Scientist: The binder covers a surface of strands and flanking helices on a Bacillota AAA family ATPase, or possibly one domain of it.

The target is AKGGVLFVDEAYSITENEHSDSYGRECLTELTKALEDYRNDLVVIVAGYTEPMKIFFESNPGLKSRFNTFIEFPDYTAFELMEILYNMCLKNDYMLTPTAKEKLQDILRAKVAYKNDEFANGRLVRNIYDDIIMNQARRLINVDNPTKGELMQILDEDVSY

The starting binder is MSRLKYGNVEMIDFDLDVDKDDEDADNTLDIFVLLDGELVEAIFNLDLREDGFIEVIDVEDEDEFPEEVQEFIEFLTNPEGKRIVFLIN

How do they meet?

Colleague: The binder's last strand runs between the target's Val44 and Thr69 strands, another pairs with target Val5 and Phe7, and acidic side chains meet target Arg123. These structures and every effect we discuss are computed predictions, not measurements.

Scientist: With the starting binder as the template, what does Lys82 to Trp do? This loop lysine rests on target Val43 and pairs its backbone with Val44.

Colleague: The mutant is expected to be a weaker binder. It has no reliable modelled placement, so its contacts are uncertain. A rigid indole may fit poorly at the strand's entrance.

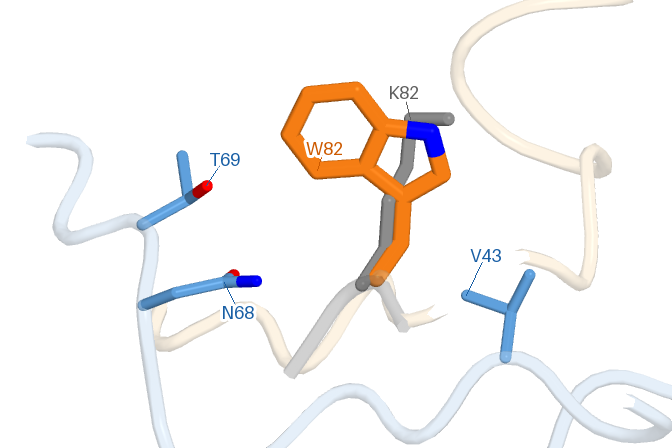
Lys82 to Trp near target Val43, Asn68 and Thr69, with the old side chain gray, the new orange and target residues blue. These views use one predicted model apiece and draw its polar contacts as dashes; some don't hold up in repeat predictions, and the text doesn't count them.

Scientist: And Met1 to Asn, at the binder's tip, which grazes target Glu72?

Colleague: It is predicted to be harmless. Asn1 lies against target Pro74, apparently swapping one marginal contact for another. The template keeps Met1.

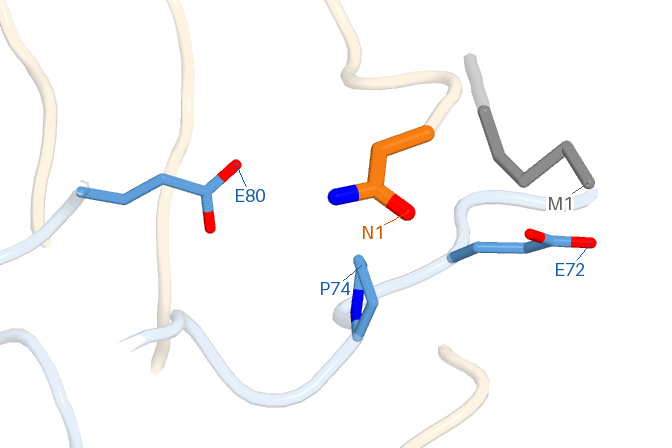
Met1 to Asn, with target Glu72, Pro74 and Glu80.

Scientist: Binder Pro79, in a loop, touches target Asn40, Asp41 and Leu42. What about Pro79 to Trp?

Colleague: The modelled interaction hardly changes. Tryptophan only brushes target Val43, suggesting that proline's contacts are dispensable. The template stays.

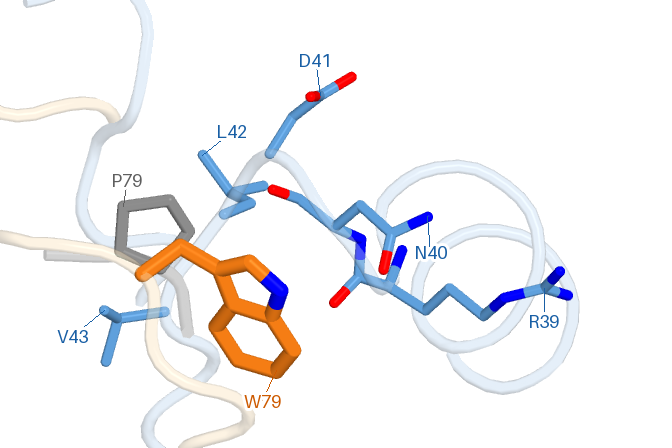
Pro79 to Trp, with target Arg39 through Val43.

Scientist: Take two strand substitutions together, Leu16 to Ser and Leu87 to Met. Leu16 contacts target Phe7 and Asp9, and Leu87 contacts Thr50, Met53 and Glu72.

Colleague: The pair is expected to enhance affinity and enters the template. Ser16 keeps Phe7 and hydrogen-bonds to Asp9, while Met87 adds target Phe70. A hydroxyl suits a carboxylate, and flexible methionine may fit its nonpolar neighbours better, but their contributions can't be separated.

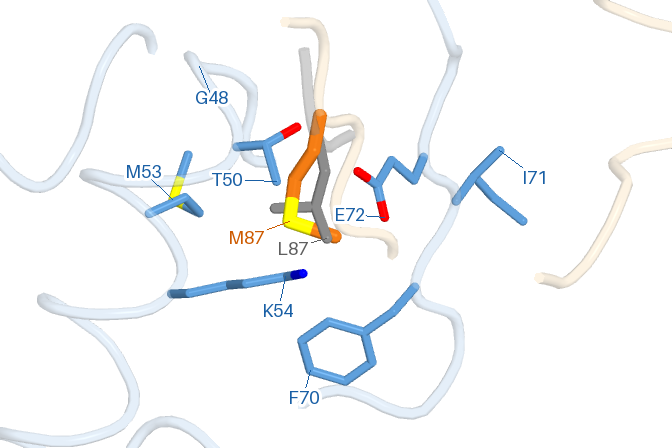
Leu87 to Met, with target residues including Thr50, Met53 and Phe70.

Scientist: What of Asp15 to Pro? That strand aspartate forms a salt bridge with target Arg123.

Colleague: The modelled interaction gets much weaker, so Asp15 stays. Proline makes no lasting contact, and binder Leu39 loses target Val125 and Arg126. Removing the charge and distorting the strand could both matter.

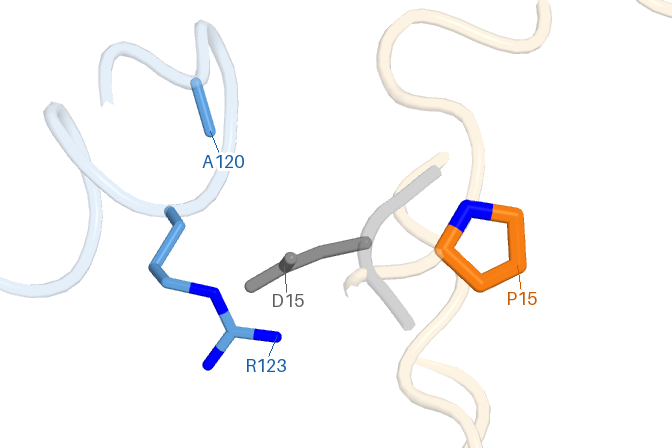
Asp15 to Pro, with target Ala120 and Arg123.

Scientist: How about Met11 to Phe with Asp36 to Trp? Met11, on a strand, touches target Phe73, and the loop backbone of Asp36 hydrogen-bonds to target Lys91.

Colleague: That is a predicted loss, and neither is kept. Both contacts survive, though binder Leu46 and Ile54 lose target Phe7. The contacts don't reveal which substitution is responsible.

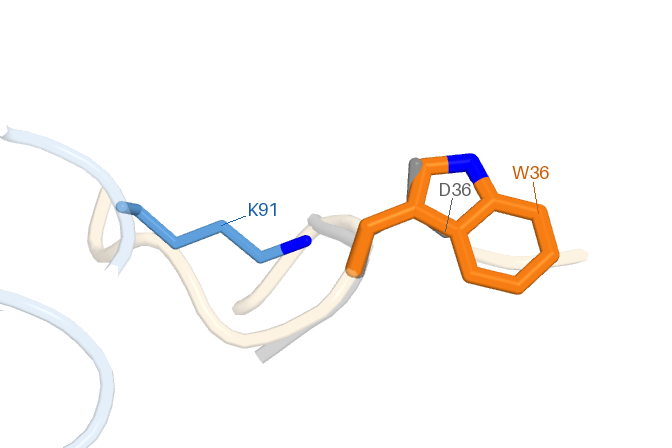
Asp36 to Trp, with target Lys91.

Scientist: Consider Gly37 to Met with Glu62 to Ala, both in loops. Gly37 skims target Ile84 and Asn87, and Glu62 forms a salt bridge with target Lys2.

Colleague: Together they are expected to reduce affinity sharply and are set aside. The binder shifts, Met37 lands on target Phe73, which Met11 leaves, and Ala62 has no stable partner. Crowding, the missing charge or both may be the cause.

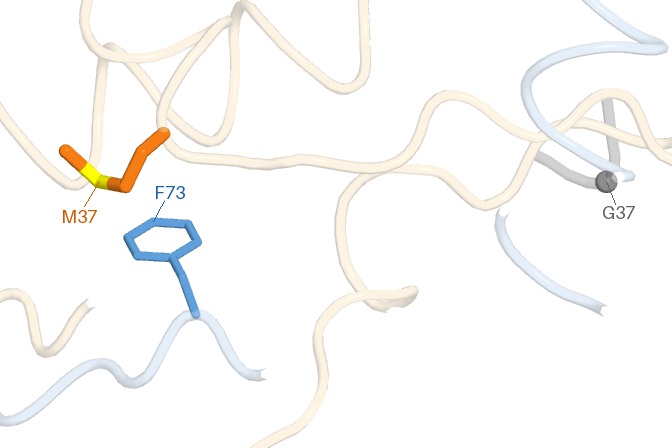
Gly37 to Met near target Phe73, with the earlier binder overlaid on the mutant's pose.

Scientist: What happens with the binder's Ile84 to Ala? In the last strand, it touches target Thr69 and pairs with the backbone of Val44 and Val46.

Colleague: Predicted affinity is about the same. Alanine retains those contacts, so isoleucine's extra bulk seems to add little. The template is unchanged.

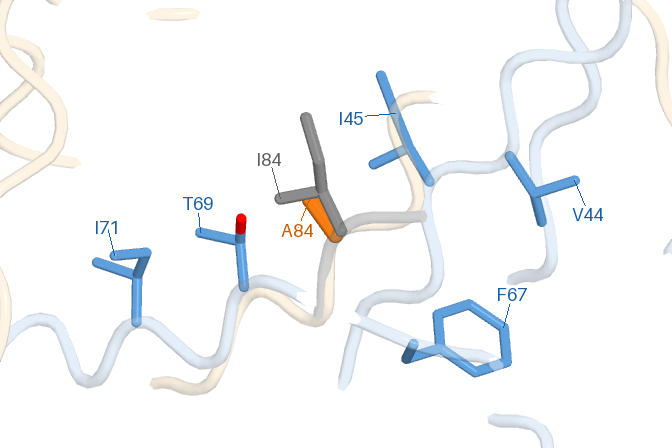
Binder Ile84 to Ala, with target Val44, Ile45, Phe67, Thr69 and Ile71.

Scientist: And Leu29 to Phe, a strand position lying against target Phe7?

Colleague: This mutant is expected to be a stronger binder and becomes the template. Phe29 keeps Phe7 and reaches target Ile45, probably covering more of that hydrophobic patch with its broad ring.

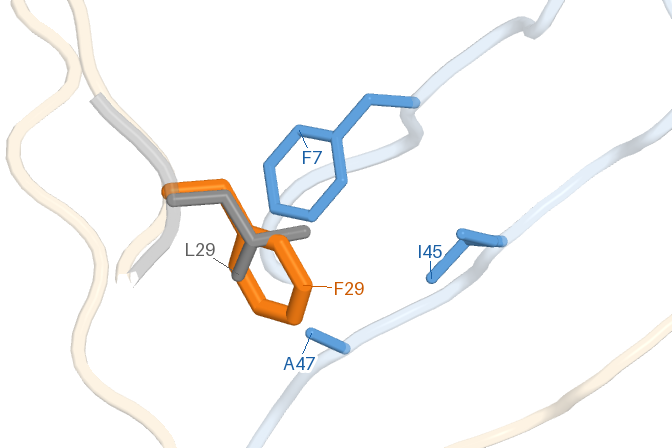
Leu29 to Phe, with target Phe7, Ile45 and Ala47.

Scientist: Binder Lys20, in a loop, just reaches target Asp9. What does Lys20 to Arg do?

Colleague: Neither gain nor loss is predicted, and lysine remains. Arginine finds no persistent partner, so this position is probably peripheral.

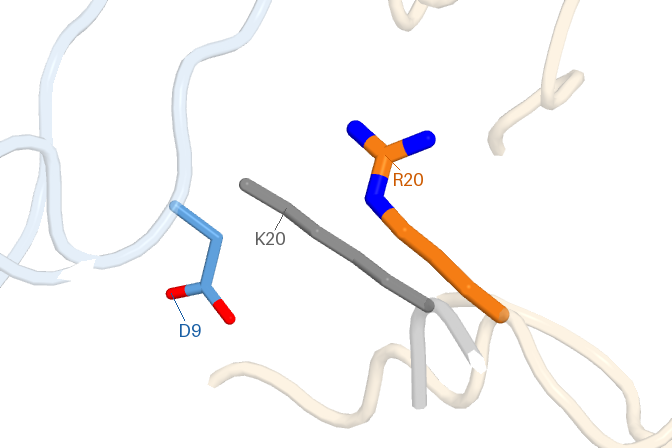
Lys20 to Arg, with target Asp9.

Scientist: What about Gly81 to Asn, in the loop lightly touching target Arg39, Asn40 and Leu42?

Colleague: The modelled interaction holds level. Asn81 makes a backbone hydrogen bond to target Asn68, but glycine can also do that, so the side chain may offer little. Gly81 stays.

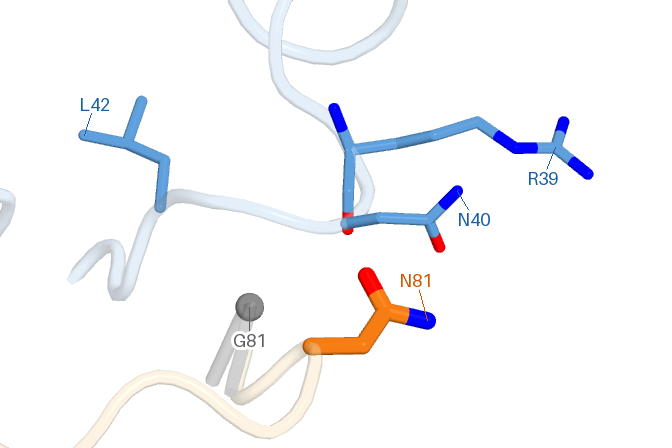
Gly81 to Asn, with target Arg39, Asn40 and Leu42.

Scientist: Suppose we combine Leu46 to Ile and Asn89 to Gln. The strand leucine contacts target Phe7, and the terminal asparagine hydrogen-bonds to target Thr50.

Colleague: The combination is predicted to be very harmful and is dropped. Gln89 keeps Thr50 and adds target Asp75, but Ile46 leaves Phe7, and binder Phe29 loses Ile45. Isoleucine's branching may disturb that cluster, though neither substitution is isolated.

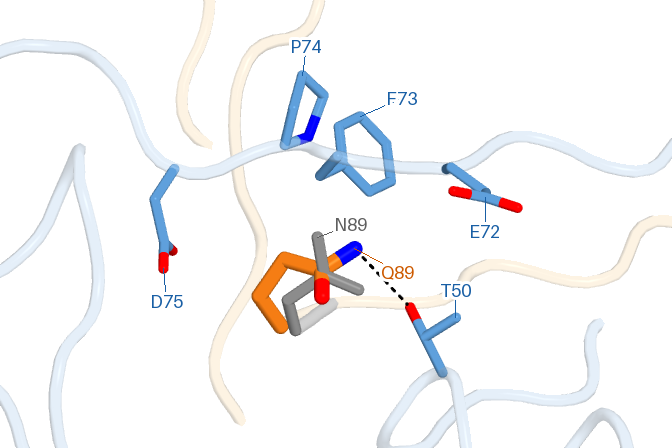
Asn89 to Gln, with target Thr50 and Glu72 through Asp75.

Scientist: And Val85 to Trp? The valine sits in the last strand among target Val46, Met53, Phe57, Phe67 and Phe70, pairing with the backbone of Thr69 and Ile71.

Colleague: A large predicted loss, so valine stays. Trp85 pairs instead with target Val44 and Val46, as binder position 84 does in the template, and touches Ile45, Thr69 and Ile71. The pocket is probably too small, forcing the strand out of register.

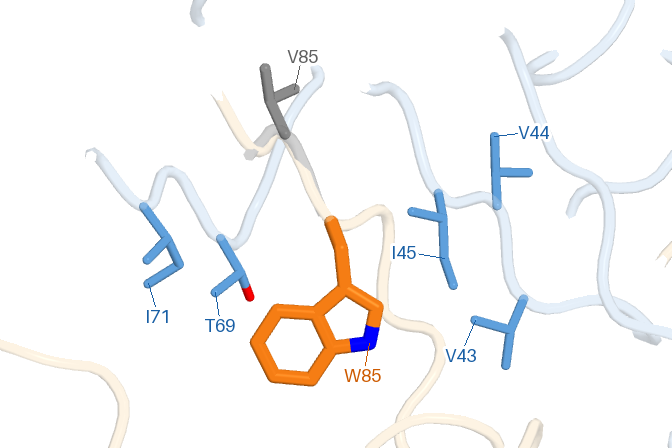
Val85 to Trp near target Val43, Val44, Ile45, Thr69 and Ile71, with the earlier binder overlaid on the mutant's pose.

Scientist: What does Leu46 to His do by itself, at that contact with target Phe7?

Colleague: The modelled interaction gets weaker, and Leu46 is retained. Like isoleucine, histidine fails to hold Phe7, and binder Phe29 again loses Ile45. Leucine's particular shape seems to support this cluster.

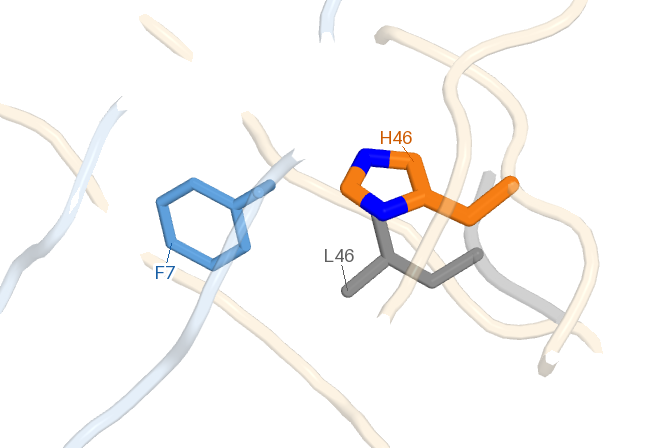
Leu46 to His, with target Phe7.

Scientist: How does binder Ile84 to Tyr fare, beside target Thr69 and paired with Val44 and Val46?

Colleague: It is predicted to be helpful and joins the template. Tyr84 preserves those contacts and also lies on target Val43 and Ile45. Its ring likely covers nonpolar surface that alanine and isoleucine leave underused.

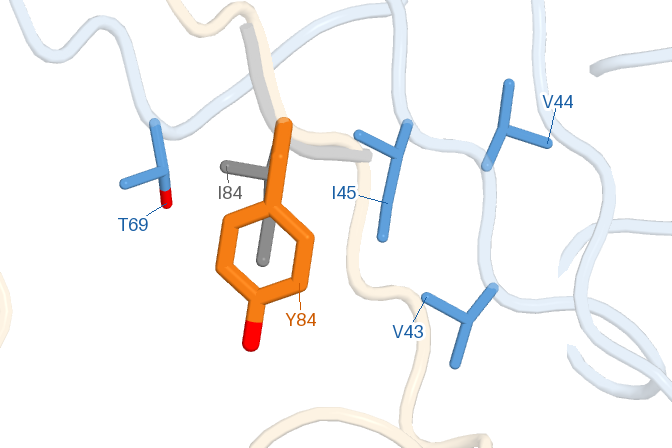
Binder Ile84 to Tyr, with target Val43, Val44, Ile45 and Thr69.

Scientist: And Leu39 to Arg? This binder strand residue nestles against target Met88, Gly122, Val125 and Arg126.

Colleague: Expect a much weaker binder, so the template keeps leucine. The arginine touches only target Ile84, and binder Leu4 and Ile12 lose their contacts too. A positive charge probably suits neither the nonpolar pocket nor nearby Arg126.

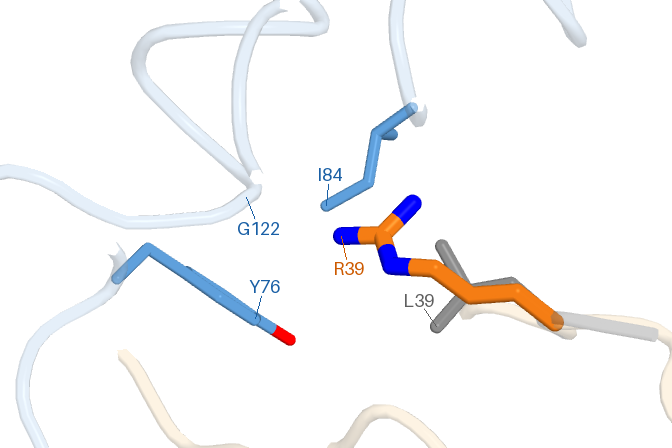
Leu39 to Arg near target Tyr76, Ile84 and Gly122, with the earlier binder overlaid on the mutant's pose.

Scientist: Which design comes out best overall?

Colleague: The template with Ser16, Phe29, Tyr84 and Met87. It is expected to be a far stronger binder than the start, and its interface is modelled with confidence.

Its sequence is MSRLKYGNVEMIDFDSDVDKDDEDADNTFDIFVLLDGELVEAIFNLDLREDGFIEVIDVEDEDEFPEEVQEFIEFLTNPEGKRYVFMIN

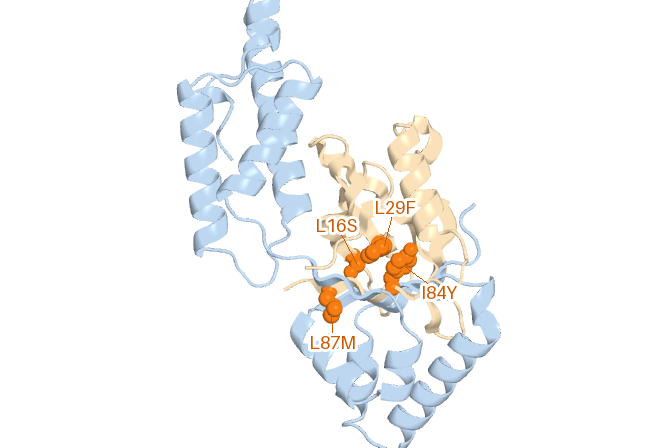
The final complex, target pale blue and binder pale orange, with side chains that differ from the start as orange spheres.

Scientist: So what does this target want from a binder?

Colleague: The predictions favor a strand held in register between two target strands, with small, nonpolar Val85 in the pocket and aromatic Tyr84 over target Val43 and Ile45. They favor binder Phe29 and Leu46 at target Phe7, Leu39 against the target's helices, and acidic Asp15 facing target Arg123. Binder Ser16 and Met87 are supported only as a pair, while positions 1, 20, 79 and 81 appear tolerant.

They argue against tryptophan at binder positions 82 or 85, proline at 15, histidine at 46 and arginine at 39. Added bulk looks useful where it covers nearby hydrophobic surface without displacing the paired backbone.